Side-chain swaps in a minibinder against a peroxiredoxin family protein

Target sequence: MKGEKEANVQPKLELQEVVPYLNLPSSKGMDVNLWDFKQRKNLVLIFHHGRACPHCRKKLKELAGVYKEIQALEAEILAVSFDNFEDAKKQGEEDGLPFPLLLDQSRATTERFTFIDKSRSLPFPTVFITDKFGALRYQKIAEEAIELPNAIEILRWLIFIESECPECSHL

Starting binder, 72 residues: NESYLERVIRRQLRKVRRLYRFIKERTQDEDSAVKLTPEEAKLFKEQVDNLYEKYLRWLRRYRRRRRRRRRR

In silico complex, binder last:
């Protein structure tokens, strides 16, 4: 069993508050800006180790396997790593990922959202789920990617979020 | 806009139907690459059932209000 590698990891973000700004280059060749999804999409935001991480790749492929359901819940997946463009492009192609892989080479976006594991120089694997207003609804910062929620747990969070209909509540 | 509200509710009901289909496909299709465990399927179905009943209640309330207003 690995011991604690860092001081305790307390979340930087608060539930129900709008998540920080994000604008990153992607494996698909176009920058992705968080504001492009505001009022249009719920977001599943994943910080991972990149192409060299088998558990990370497995988690992302599981999400690819339920992508139609994620889209039907009016959500998008954004996966962030420190990989360069070539490795992210290869990962997307090799694993058949239908969603963009974002590149945080400066690490500044990752530090605004979560933490860098100093022993590995990689992000702590982290999942955030936001509603269409960008407000944080779920977060999990993990030591290992296998500890992150599986695709079914993520779908259940998206169903919960979509069950809210502010326009319907007065009925 | 009440016709807008009916469209929103109906869109949500379509999502619910897709989620029931997903449960069926991932529990009953022997060839499915990704399967729900019995526990996962139970929890997921309970959540979807609750959502379905919620949207049906809202649709019934909307239709009752519309009939009382005599909108023509």
């Amino acid at each position: 069993m690995k011991g604690e590698k860092e001081a305790n990891v307390q979340p930087k973000l608060e539930l129900q508050e709008v998540v920080p700004y994000l604008n990153l280059p992607s494996s698909k060749g176009m920058d992705v800006n968080l504001w492009d999804f505001k009022q249009r999409k719920n977001l599943v935001l994943i910080f991972h180790h990149g192409r060299a991480c088998p558990h990370c790749r497995k988690k992302l492929k599981e999400l690819a396997g339920v992508y139609k359901e994620i889209q039907a819940l009016e959500a998008e997946i954004l996966a962030v790593s420190f990989d360069n463009f070539e490795d992210a492009k290869k990962q997307g192609e090799e694993d058949g990922l239908p969603f963009p892989l974002l590149l945080d080479q400066s690490r500044a976006t990752t530090e605004r959202f979560t933490f860098i594991d100093k022993s590995r120089s990689l992000p702590f694997p982290t999942v955030f789920i936001t509603d269409k207003f960008g407000a944080l609804r779920y977060q999990k910062i993990a030591e290992e990617a296998i500890e992150l929620p599986n695709a079914i747990e993520i779908l259940r969070w998206l169903i919960f979020i979509e069950s809210e209909c502010p326009e319907c509540s007065h009925l | 806009n009440e016709s807008y509200l009916e469209r929103v509710i109906r869109r949500q009901l379509r999502k619910v139907r897709r989620l029931y289909r997903f449960i069926k496909e991932r529990t009953q299709d022997e060839d499915s690459a990704v399967k729900l465990t019995p526990e996962e399927a139970k929890l997921f179905k309970e959540q979807v059932d609750n959502l379905y009943e919620k949207y049906l209640r809202w649709l019934r309330r909307y239709r009752r209000r519309r009939r009382r207003r005599r909108r023509r």

The site comprised the target's mostly helical stretches from Glu62 to Glu74 and from Asn150 to Leu171. It offered hydrophobic surface at Val66, Ile152, Leu155 and Ile159, along with acidic side chains at Glu69, Glu74 and Glu162. The binder met it with two helices joined by a loop.

All structures and binding outcomes here were computed, not measured. Each trial made one or two swaps in the best design so far, called the reference.

Trial 1 was R61L, in helix 2, where Arg61 lay against target Leu171 and hydrogen-bonded to its backbone. The variant was predicted to bind the target about as well as the starting design, which stayed the reference. Leucine kept the packing without the hydrogen bond, suggesting that the bond added little.

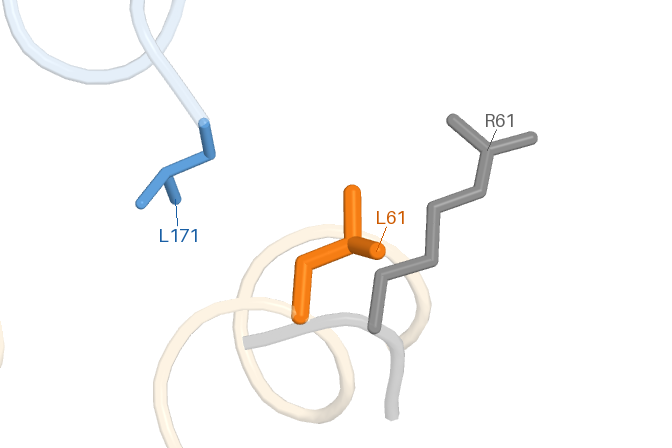
R61L beside target Leu171, with the old side chain in gray, the new one in orange and the target in blue. Here and below, any dashes link polar atoms that lie close in one sampled model; a bond that most other predictions lack is treated as absent in the text.

Trial 2 was K15H, in helix 1. Lys15 touched target Ala72 and formed salt bridges with Glu74 and Glu162. The variant's modelled grip on the target loosened. Histidine rested against target Ala72, Leu73 and Glu74 but made neither bridge, and binder Leu5 left target Glu167. These losses may have contributed, without proving that the position needed a positive charge.

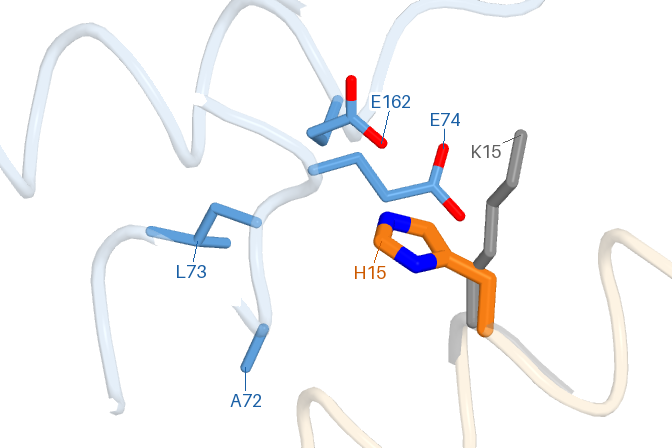
K15H, with the old binder laid onto the new pose, near target Ala72, Leu73, Glu74 and Glu162.

Trial 3 was Q12H, at a helix 1 glutamine that only grazed target Glu162. Benchmarked against the reference, the variant ranked far higher for predicted binding and replaced it. His12 brushed target Glu74 and Glu167. Binder Leu19 and Tyr55 gained packing on target Glu69 and Cys168, respectively, while binder Tyr4 and Leu5 lost target Glu167. These small rearrangements did not readily explain so large a gain.

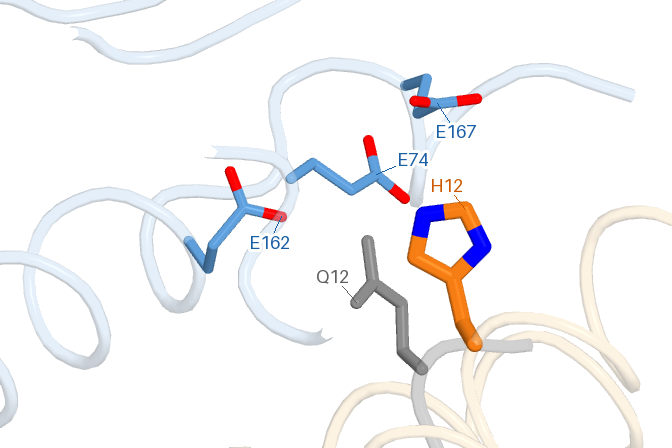
Q12H among target Glu74, Glu162 and Glu167.

Trial 4 was K15E + Q47L. Binder Lys15 bridged to target Glu74 and Glu162, and Gln47, in helix 2, hydrogen-bonded to both the side chain and backbone of target Arg156. Carrying both swaps, the binder was essentially unchanged in predicted binding, and the reference stood. Glu15 sat near the like charge of target Glu74, and Leu47 packed against target Arg156 and Ile159 without hydrogen bonds. New packing elsewhere, including binder Phe44 on target Ile152, may have offset the lost polar contacts.

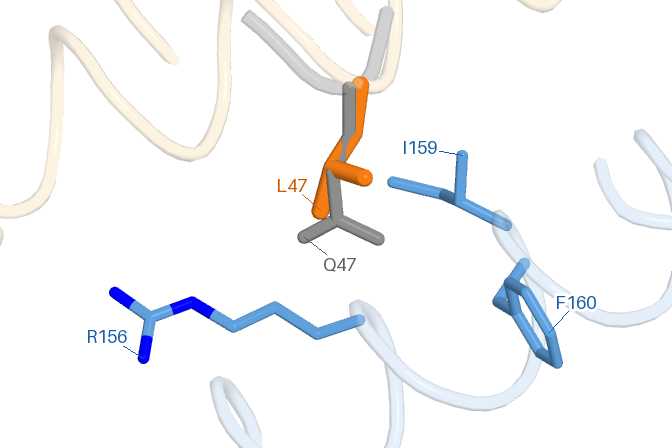
Q47L beside target Arg156, Ile159 and Phe160.

Trial 5 was L43F + Y62W, both in helix 2. Leu43 leaned on target Arg156, and Tyr62 just reached target Leu171. In predicted binding, the variant was impaired. Phe43 still met target Arg156, but Trp62 had no lasting contact, and binder Gln47 lost its hydrogen bond to the Arg156 side chain. The larger ring at 43 may have disturbed that bond, though neither swap was tested alone.

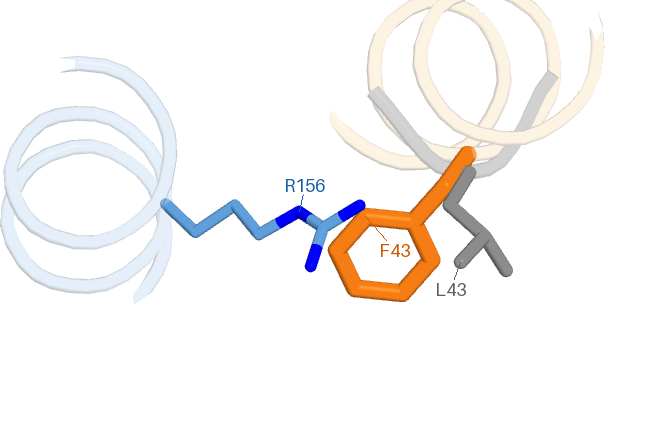
L43F next to target Arg156.

Trial 6 was F22M + K54F. Phe22, in helix 1, nestled among target Val66, Glu69, Ile152 and Leu155, while Lys54, in helix 2, hydrogen-bonded to the backbone of target Ser163. The pair rendered the binder far less potent in predicted binding. No reliable bound arrangement emerged, so new contacts could not be read. Losing the ring, the hydrogen bond or both could have been responsible.

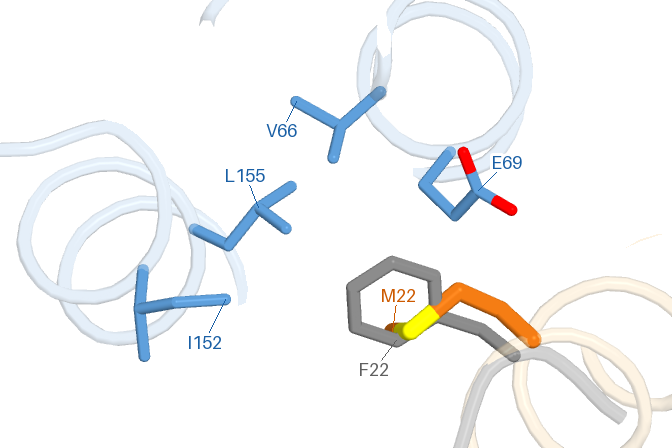
F22M with target Val66, Glu69, Ile152 and Leu155.

Trial 7 was H12Q + Y55R. Binder His12 lightly touched target Glu74 and Glu167, and Tyr55, in helix 2, rested on target Cys168. The variant was predicted to bind about as well as the reference, which was retained. The restored Gln12 hydrogen-bonded to target Glu74, and Arg55 formed a salt bridge with target Glu162. Since glutamine had earlier been much poorer than histidine, the new bridge plausibly compensated for the reversion.

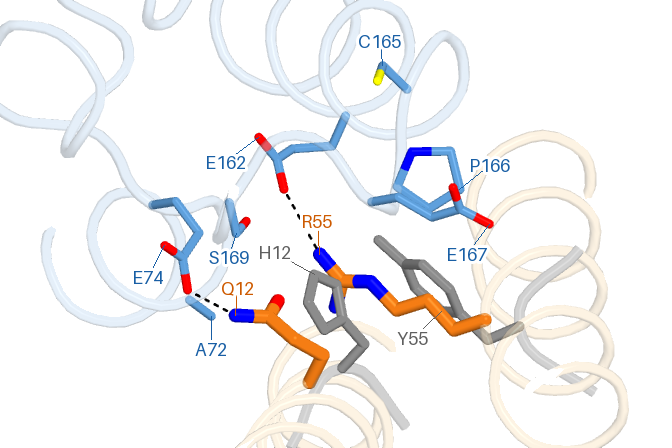
H12Q + Y55R with target residues including Glu74, Glu162 and Glu167.

Trial 8 was F22V + L51M. Binder Phe22 covered the target patch around Val66, Ile152 and Leu155, and Leu51, in helix 2, lay against target Glu162 and Ser163. The computed grip loosened sharply. The binder shifted, leaving Val22 touching only target Glu69 and Met51 only target Ser163. Valine was probably too short to reach the hydrophobic patch, although the methionine may have shared the blame.

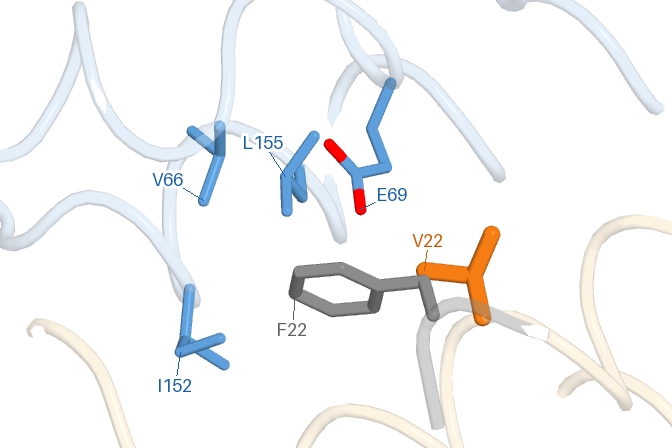
F22V with target Val66, Glu69, Ile152 and Leu155.

Trial 9 was F22H + K54R, changing the binder's ring on that same patch and the lysine bonded to the backbone of target Ser163. Against the reference, the variant ranked far lower for predicted binding. It could not be placed on the target with confidence. A smaller, more polar ring might suit the patch poorly, but the arginine's effect could not be separated out.

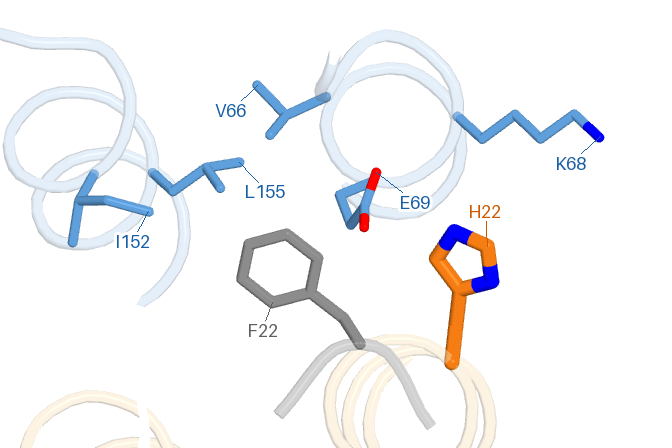
F22H with target Val66, Lys68, Glu69, Ile152 and Leu155.

Trial 10 was R18F, in helix 1. Arg18 formed a salt bridge with target Glu69, touched Ala72 and lay near the positive charge of Lys68. With this swap, the binder was impaired in modelled binding. Phe18 packed against all three target residues, but the bridge was gone. Pairing with the acid apparently mattered more than adding packing or relieving the repulsion.

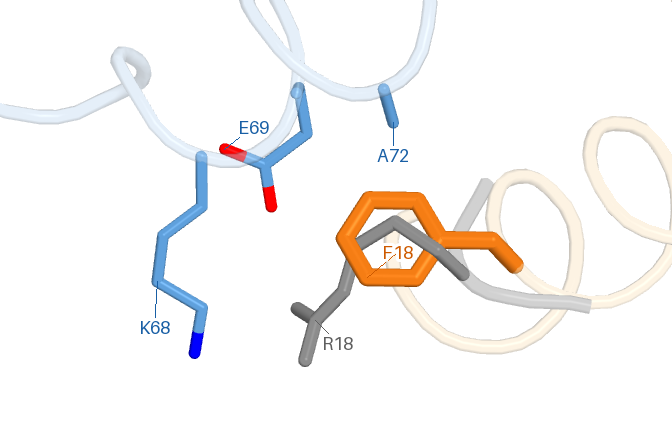
R18F facing target Lys68, Glu69 and Ala72.

Trial 11 was E40D, at a helix 2 glutamate with no persistent target contact. Binding-wise, the variant was predicted to be about unchanged, and it was not kept. Aspartate likewise stayed clear of the target, so shortening the side chain while preserving its charge presumably altered little.

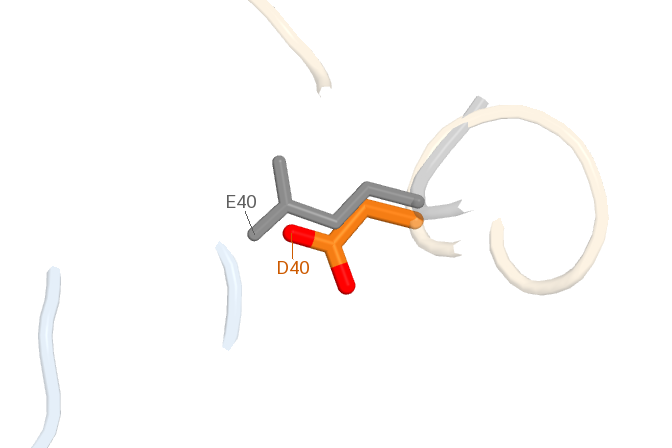
E40D, with no target residue close enough to be drawn.

Trial 12 was Q47L alone, replacing the binder glutamine that hydrogen-bonded to target Arg156. The variant was predicted to bind the target far worse. Leu47 packed against target Arg156 and Ile159, and binder Trp58 lost its bond to the backbone of target His170. Hydrophobic contact seemed a poor substitute for the amide's hydrogen bonds. K15E had apparently offset this cost in trial 4, by a route the contacts left unclear.

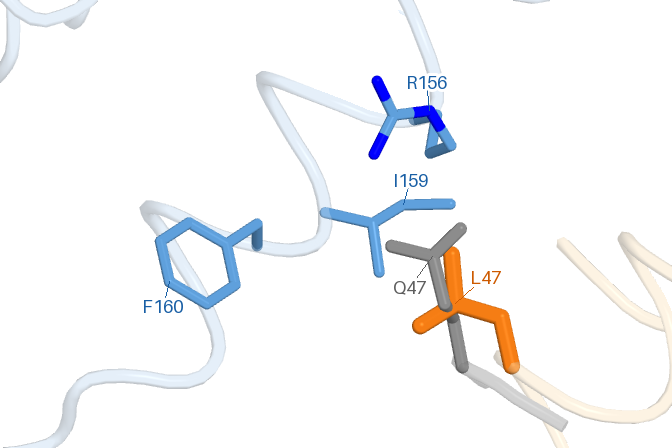
Q47L near target Arg156, Ile159 and Phe160.

Trial 13 was F44L + R65E, both in helix 2. Phe44 lay across target Leu155, Arg156 and Ile159, and Arg65 touched target Leu171. The predicted grip tightened, and this variant, still carrying Q12H, became the reference. Leu44 kept only target Arg156, Glu65 still touched target Leu171, and binder Glu40 gained packing on target Ile152. A smaller residue at 44 may have let the helix settle, or glutamate may have eased repulsion in the binder's arginine-rich tail. Neither swap could be credited alone.

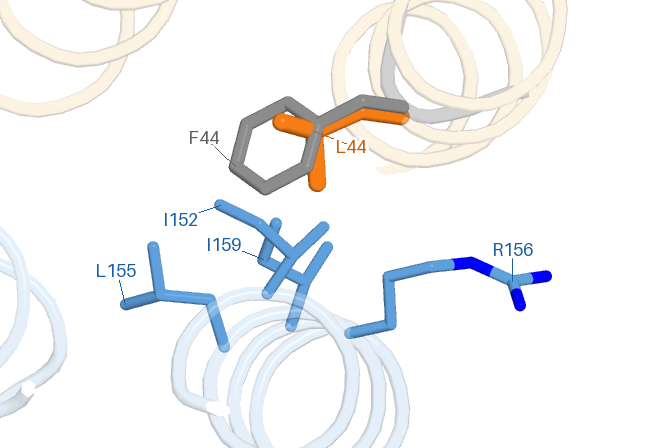
F44L among target Ile152, Leu155, Arg156 and Ile159.

Trial 14 was V8I, at a helix 1 valine that had no stable contact with the target. The variant ranked about equally with the new reference for predicted binding and was set aside. Ile8 only skimmed target Glu167, probably too lightly to matter.

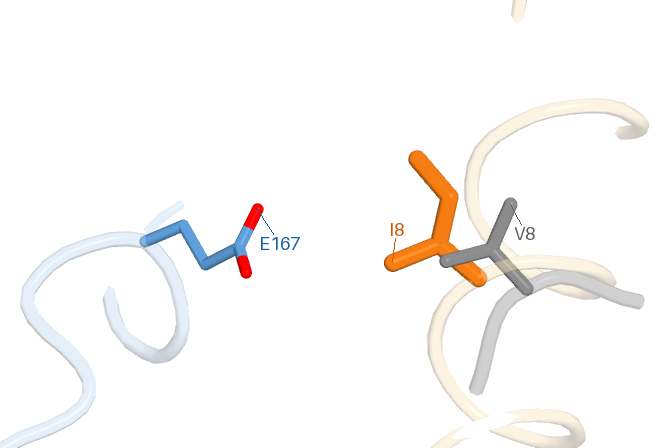
V8I near target Glu167.

Trial 15 repeated E40D, now that binder Glu40 rested against target Ile152. Carrying the swap, the binder was effectively unchanged in computed binding, so the reference remained. Asp40 kept the same contact, which suggested that either acid was long enough.

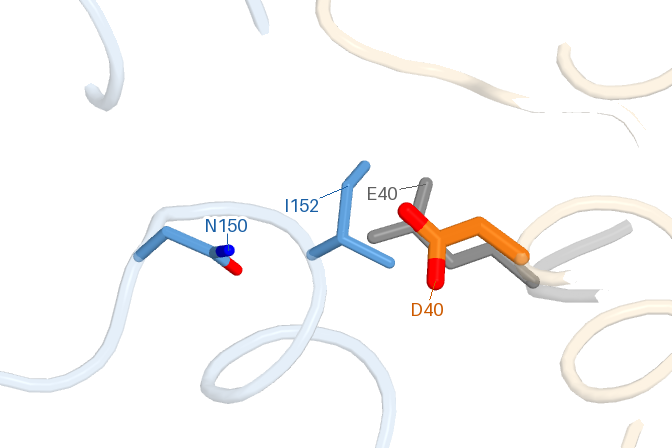
E40D beside target Asn150 and Ile152.

Trial 16 was K35L + Q47L. Lys35, in the binder's loop, had no regular partner on the target, while Gln47 hydrogen-bonded to target Arg156 and touched Ile159. The swaps made the binder less potent in predicted binding. Leu35 found no steady partner, Leu47 kept the packing without the bonds, and binder Leu43 lost target Arg156. Given trial 12, Q47L was the likelier cause.

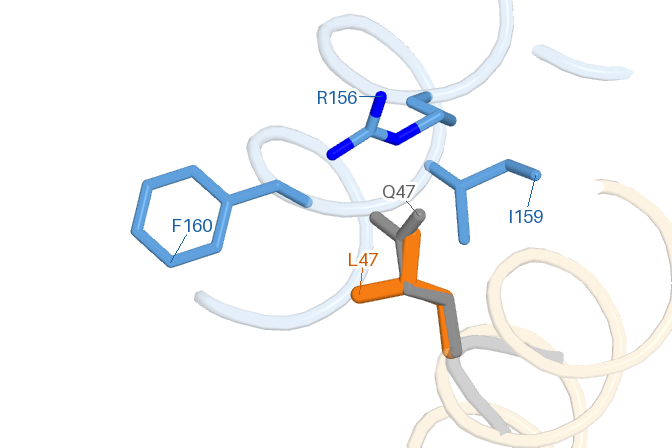
Q47L alongside target Arg156, Ile159 and Phe160.

The best design was that of trial 13, carrying Q12H + F44L + R65E. It was predicted to bind far better than the start, and its interface was modelled with confidence.

Final binder: NESYLERVIRRHLRKVRRLYRFIKERTQDEDSAVKLTPEEAKLLKEQVDNLYEKYLRWLRRYRRERRRRRRR

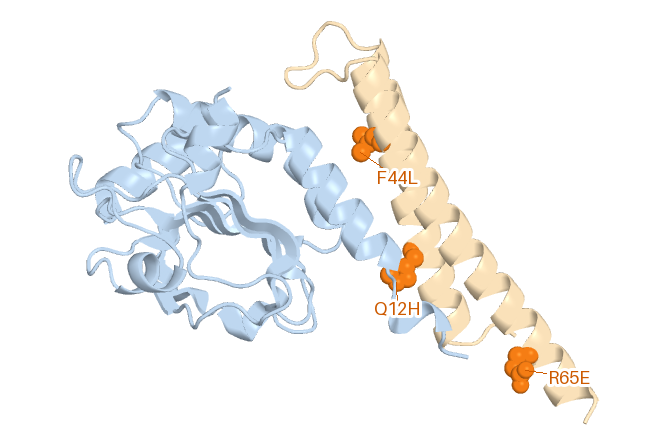
The whole final complex, with the target in pale blue, the binder in pale orange and the side chains that differ from the start as orange spheres.

On helix 1, the predictions favored phenylalanine at binder position 22, against target Val66 and Leu155. Every replacement fared far worse, though each came with a second swap. They also favored polar partners for the target's acids: Arg18 for Glu69, Lys15 for Glu74, and His12, which hydrogen-bonded to Glu74 and Glu167 in the final model.

On helix 2, they favored the amide of Gln47 against target Arg156, and Leu44 together with Glu65. Binder Leu51, Lys54, Tyr55 and Trp58 lined the target's C-terminal stretch, though none was tested alone. Single swaps at binder positions 8, 40 and 61 made little difference. The changes to avoid, as modelled, were smaller or more polar residues at 22, histidine at 15, the L43F + Y62W pair, and trading the polar contacts at 18 or 47 for hydrophobic packing, which was tolerated only when Q47L came with K15E.